How can a small helical protein cover a surface where greasy side chains lie among charged and polar ones? It has to bury the hydrophobic patches while leaving each polar group either a partner or access to water. Here that surface belongs to a calponin-homology (CH) domain-containing protein from bdelloid rotifers, and the binder is a 75-residue minibinder that meets it with two helices.

Target sequence: MTSNLRPSYKEAQERLLKWCQNVTRNYESIKIRNFTSDFADGLAFCAIVHHYFPDAFDFNALNRNNKQNNFDLAFRIAEEKAQIHPLLDSDDLVNGELDKKCVFTYLLTLYHGLKNREIMTNKHLLNENYK

Starting binder sequence: HLTLKEKGEKRRKILELLFELQSAKMKAFIAEEEAEGFLDKAQSIKDGLAYLEAVNEALMADDDEDAAEEERRSQ

Predicted structure:
């Protein structure tokens, strides 16, 4: 018998936070404890995207002070490689206007889009007779 | 620069668009996986879609409450 509990917003935040922490566990400079200040320099977004596309850019070459470039890079790679629309405005984020709900929602689309993209890139997309 | 109310309206639009676009993509992936006979993968995506829908409902309810509280404070 499977319980289908509908998550509260708090439970959804906790689950997504754990996902963020898990995918960045090998990024020693990245500690994600919230959806606001820990994303303020853009490197947390970069680390999450880099985990799924490690050949797309050199994470260790990034500079914490280049916030605009960090946001733009993460959003561009997520759009190019996983077709995730960059709905967060990097200009607002650089100015310190990180809205928790918008960051949460964008991260949720990364979660679903990157997991779905991983499924799509497994060998079933290599069928040349695919219509 | 946007006012606080305009940022709240922009946030709501972003939330709605993100959920609509992601939901549509997941439904298309479900159909594609089912057509390929990959039923376990299709079910995994269906479970993710149900979760996304439940989270959207919870988030929108929280956002409605925040908007109502902001309106009360502005009076």

Structures and outcomes alike are computed rather than measured, with each swap judged by how a prediction model rates the interface. Every step is made on, and compared with, the best design so far, called the reference.

Problem: What does F29->Q + S44->Q, one swap on each binder helix, do to the starting design?

Solution: The modelled interaction gets much stronger, and this variant becomes the reference. Binder F29 lay against target N116 and M120, whereas Q29 hydrogen-bonds to N116. Position 44 only grazes target I119 before and after. Elsewhere, binder L15 reaches target C102, and binder K25 bonds to the backbone of target A82. Pairing amide with amide plausibly helps, though neither swap is tested alone.

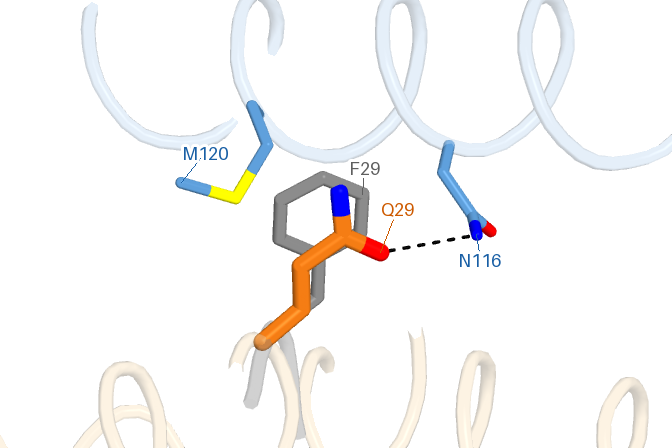
F29->Q beside target N116 and M120, with the old side chain gray, the new one orange and target residues blue. Throughout, dashed lines are the polar contacts of just the one model drawn; the text follows the consensus of the predictions, so the two can differ.

Problem: How does K10->A, early in helix 1, fare?

Solution: It ranks far worse. Binder K10 forms a salt bridge with target D92, and with alanine there the model cannot place the binder reliably. Alanine has neither charge nor reach, which suggests that this ion pair is an anchor.

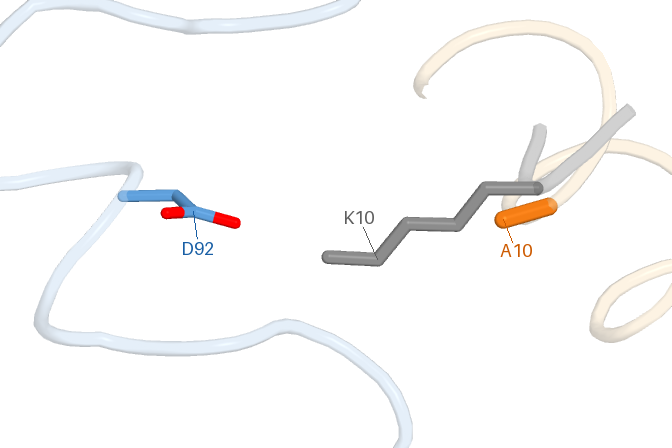
K10->A overlaid on the reference pose, with target D92.

Problem: What follows from L52->A + A54->I on helix 2?

Solution: The pair is predicted to impair binding severely. In the reference, binder L52 rests on target L108 and H112, and binder A54 on target R6. The variant has no dependable pose. Shrinking one side chain may leave a hollow, and enlarging the other may cause crowding.

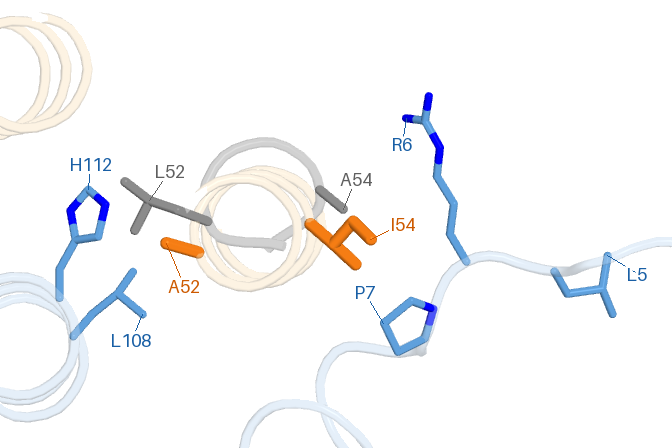
L52->A + A54->I with target L5, R6, P7, L108 and H112.

Problem: What is the effect of V55->I on helix 2?

Solution: By the model, the design is far less likely to bind. Binder V55 nestles among target A12, F104 and L108, while the isoleucine variant finds no convincing placement. Both residues are hydrophobic and branched, so the likely trouble is a pocket too snug for an extra carbon.

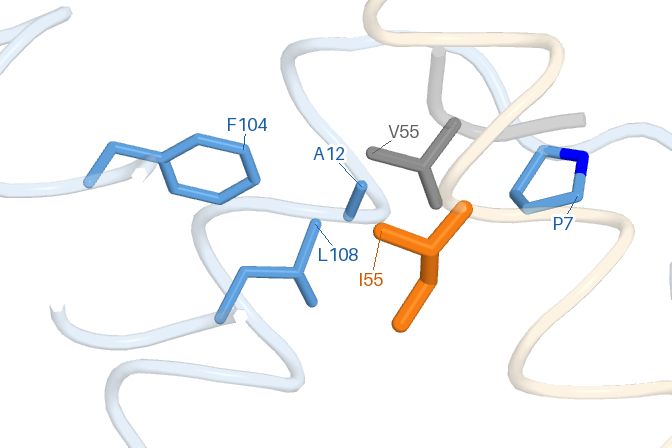
V55->I among target P7, A12, F104 and L108.

Problem: Where does Q29->T + K41->F, spanning both helices, rank?

Solution: Far worse than the reference. Binder Q29 had bonded to target N116, and binder K41 had leaned on target I119, but the new arrangement is uncertain. Threonine may be too short for the bond, or a rigid ring may fit poorly where flexible lysine lay.

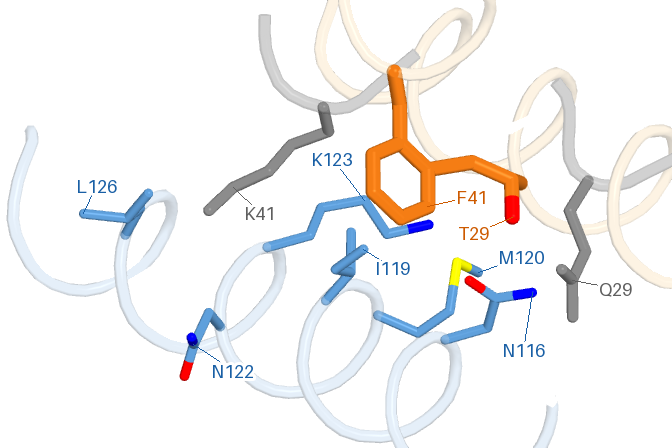
Q29->T + K41->F overlaid on the reference pose, near target N116, I119, M120 and K123.

Problem: What happens with D66->Q, late in helix 2?

Solution: The design is predicted to bind much more tightly, and the swap is kept. A salt bridge to target K101 becomes a hydrogen bond. Binder D62 and D63 already offer that lysine negative charge, so a neutral amide may ease repulsion within the acidic cluster while preserving the contact.

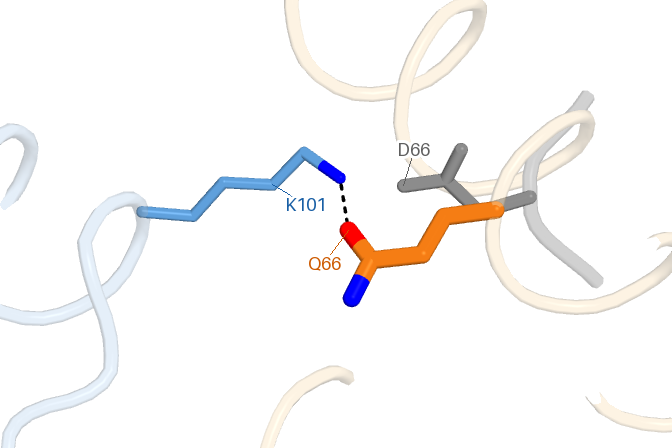
D66->Q next to target K101.

Problem: How does the model respond to D40->N on helix 2?

Solution: The modelled interaction gets far weaker, and the pose becomes unreliable. Binder D40 has no consistent contact with the target, so the contacts do not explain this result.

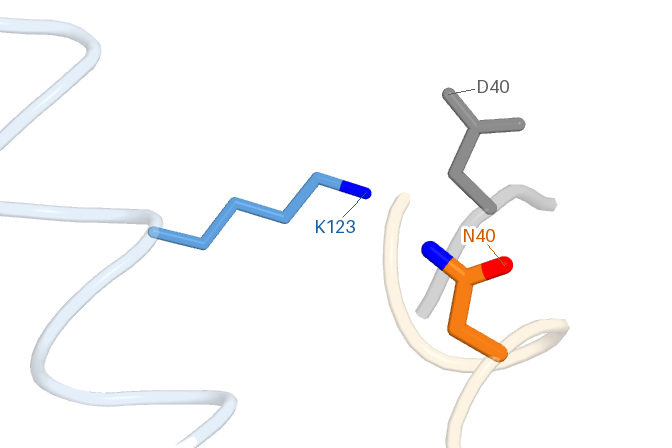
D40->N overlaid on the reference pose, with target K123.

Problem: What comes of I45->H + E57->W, both on helix 2?

Solution: This variant ranks far worse and is set aside. In the reference, binder I45 touches target N116 and binder E57 pairs with the charge of target R6. The swaps put a polar ring at the first site and remove the charge at the second. Either might be responsible, and there is no trustworthy structure to consult.

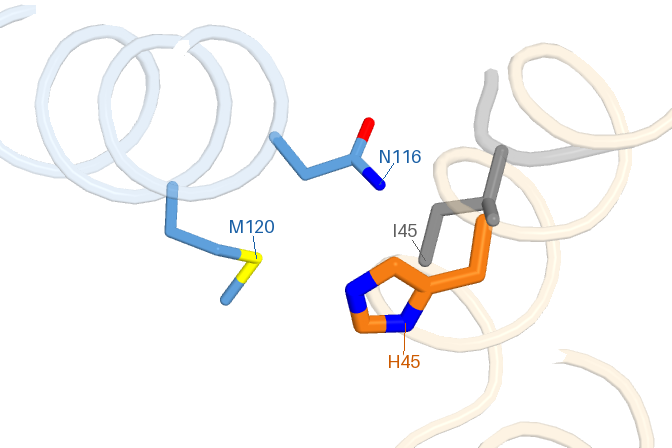
I45->H with target N116 and M120.

Problem: What does L18->N do in the middle of helix 1?

Solution: The ranking hardly moves, so the reference stands. Binder L18 contacts target L87, T105, Y106 and T109. Asparagine still touches L87 and T105, and hydrogen-bonds to T109 and the T105 backbone. Those bonds may offset lost packing, which includes binder E33 on target M120 and binder L59 on target F104.

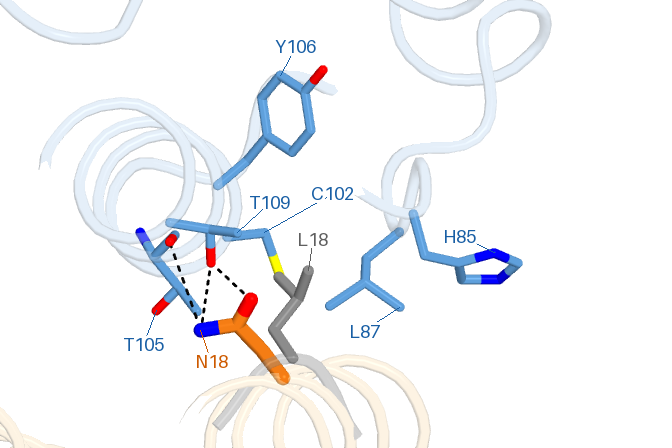
L18->N among target L87, T105, Y106 and T109.

Problem: How does L52->F + L59->G on helix 2 compare?

Solution: Binding is predicted to be far weaker, with no well-defined pose. Glycine removes the side chain that binder L59 laid against target Y9, K101 and F104, and may loosen the helix. Phenylalanine may also be too bulky beside target L108 and H112. The two effects cannot be separated.

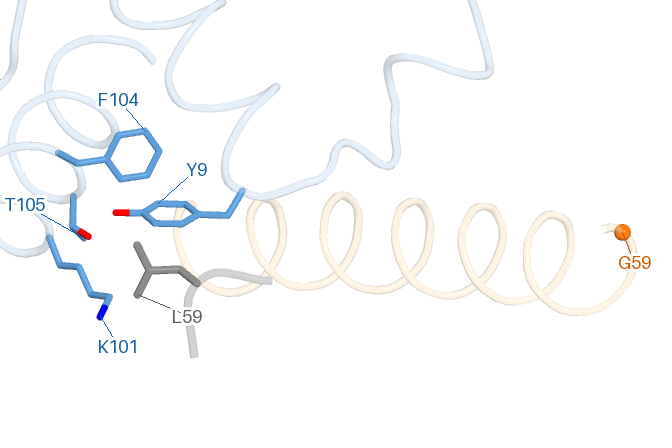
L59->G overlaid on the reference pose, with target Y9, K101, F104 and T105.

Problem: What results from E33->L, toward the end of helix 1?

Solution: It is predicted to improve binding and joins the reference. Binder E33 touched target M120, and leucine covers both M120 and K123, while binder E32 also settles against M120. A nonpolar side chain probably makes a better neighbor for methionine and the hydrocarbon stem of lysine.

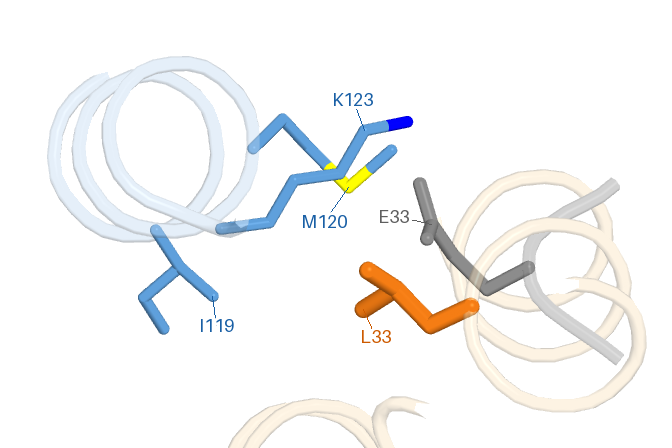
E33->L beside target I119, M120 and K123.

Problem: How does L18->G + Q22->L on helix 1 turn out?

Solution: It ranks better, and both swaps are carried forward. Binder G18 only brushes target L87, T105 and T109, while binder L22 keeps glutamine's contacts with target T109 and H112. Binder D62 gains a backbone hydrogen bond to target K101. Against that, binder R11 loses its salt bridge to target D99, and binder L15 and V55 part from target T105 and L108, respectively. The helix may be reseating around a more hydrophobic position 22, but the contacts give no clear explanation.

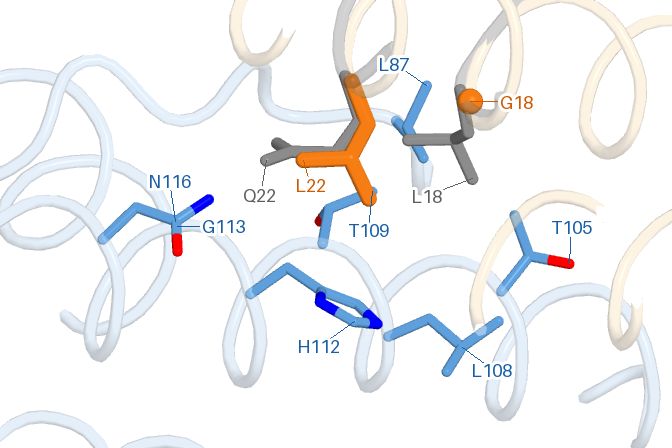
L18->G + Q22->L with target L87, T105, T109 and H112.

Problem: What does L22->M + K41->M, a methionine on each helix, bring?

Solution: Predicted binding is about the same, and neither swap is kept. Binder M22 adds target L108 to its neighbors, and binder M41 adds target N122. Binder E36 and F38 also reach target N127. A broader footprint need not mean a better ranking.

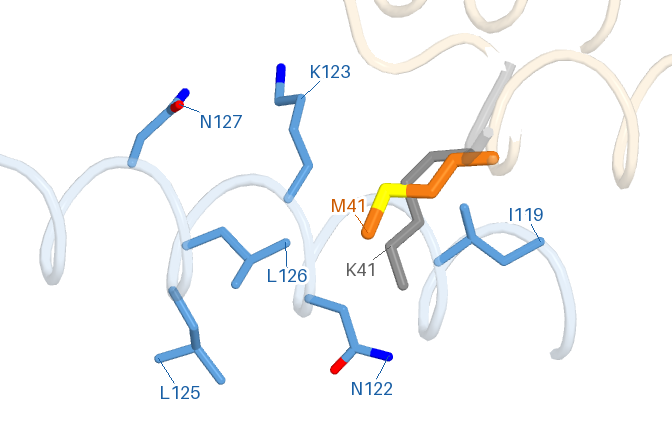
K41->M near target I119, N122, K123 and N127.

Problem: And L22->M + D62->A, again across both helices?

Solution: It ranks roughly level with the reference, which stays. Binder M22 again reaches target L108. Binder A62 still touches target Y9 but gives up aspartate's bonds to target K101, and binder D63 loses its salt bridge there too. Binder R11 regains its bridge to target D99, which may compensate.

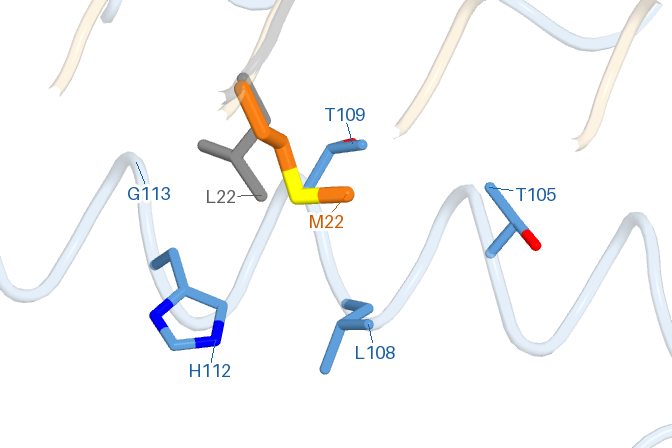
L22->M with target L108, T109 and H112.

Problem: What does L22->V do on its own?

Solution: The modelled interaction is essentially unchanged, and leucine remains. Valine keeps the contact with target T109 and drops the one with target H112, suggesting that this helix 1 position need not reach the histidine.

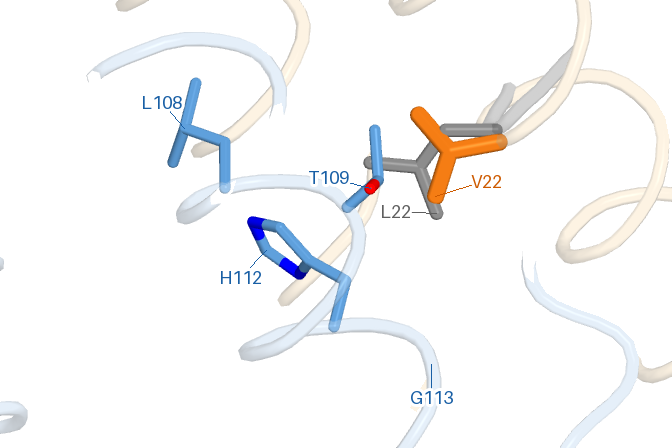
L22->V beside target L108, T109, H112 and G113.

Problem: Where does A54->L + E57->Y on helix 2 land?

Solution: The design is about as likely to bind, by the model, so the reference holds. Binder L54 rests on target P7, which alanine only skimmed, while binder Y57 trades the salt bridge with target R6 for a glancing touch. Binder R11 and Q66 gain bonds to target D99, and binder D62 loses its backbone bond to target K101. Gains and losses may cancel.

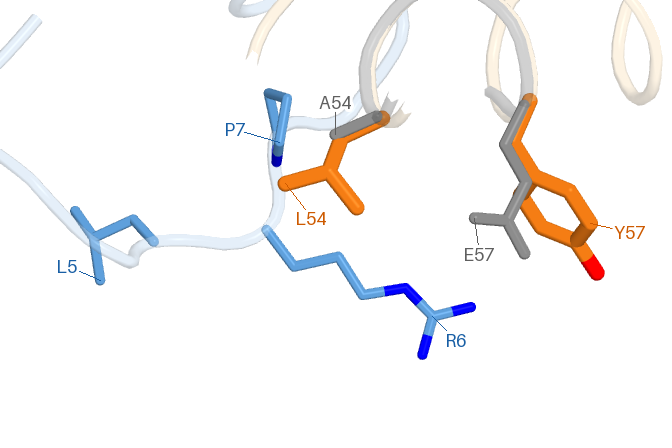
A54->L + E57->Y along target L5, R6 and P7.

Problem: What is the outcome of L59->W + D62->Q on helix 2?

Solution: The variant is predicted to bind more weakly and is dropped. Binder W59 keeps target Y9 and F104 but leaves target K101, which binder Q62 touches without aspartate's salt bridge or backbone bond. Binder L52 also slips off target H112. New salt bridges from binder K7 and R11 to target E97 and D99 apparently fail to make up for a looser hold around K101.

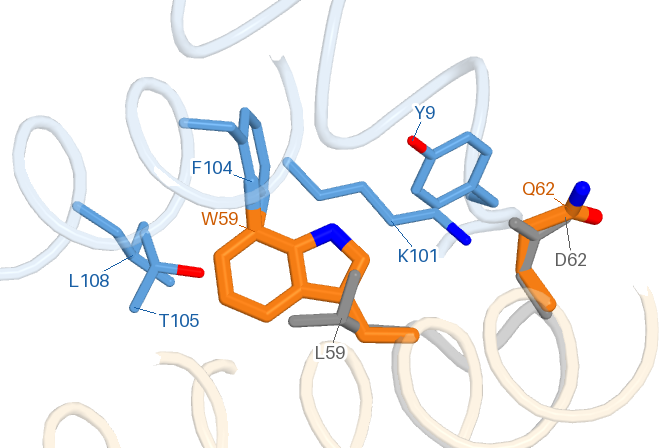
L59->W + D62->Q with target Y9, K101 and F104.

The best design overall comes from the L18->G + Q22->L step and also carries F29->Q, E33->L, S44->Q and D66->Q. It ranks far better than the start, and its interface is predicted with confidence.

Final binder sequence: HLTLKEKGEKRRKILELGFELLSAKMKAQIAELEAEGFLDKAQQIKDGLAYLEAVNEALMADDDEQAAEEERRSQ

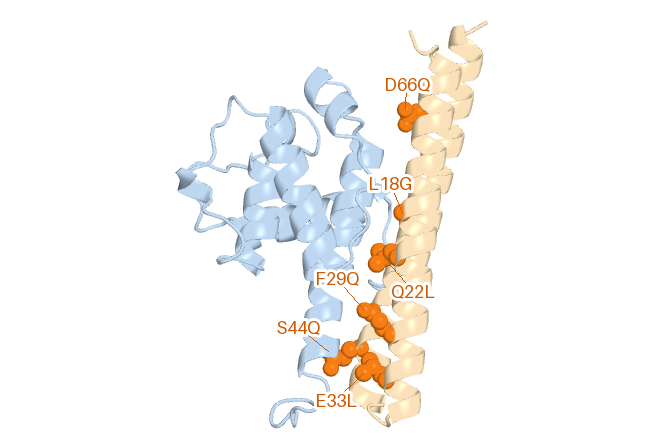
The whole final complex, with the target pale blue, the binder pale orange and side chains that differ from the start as orange spheres.

The predictions favor a closely fitted hydrophobic patch flanked by polar partners. On binder helix 2, that means valine at 55 against target A12 and F104, with leucines at 52 and 59, although those leucines are changed only in paired swaps. Target K101 is well served by acidic residues at binder 62 and 63 beside a neutral amide at 66.

On binder helix 1, they favor lysine at 10 for target D92 and leucine at 33 for target M120 and K123. Glutamine at 29 and glycine at 18 with leucine at 22 have support from combined swaps only. Position 18 also tolerates asparagine, and 22 accepts other moderately sized nonpolar side chains.

By the model, the clearest things to avoid are stripping the lysine from binder position 10, enlarging 55 even to isoleucine, and replacing the aspartate at 40 with its amide. The paired swaps also caution against much smaller or aromatic residues at 52 and 59.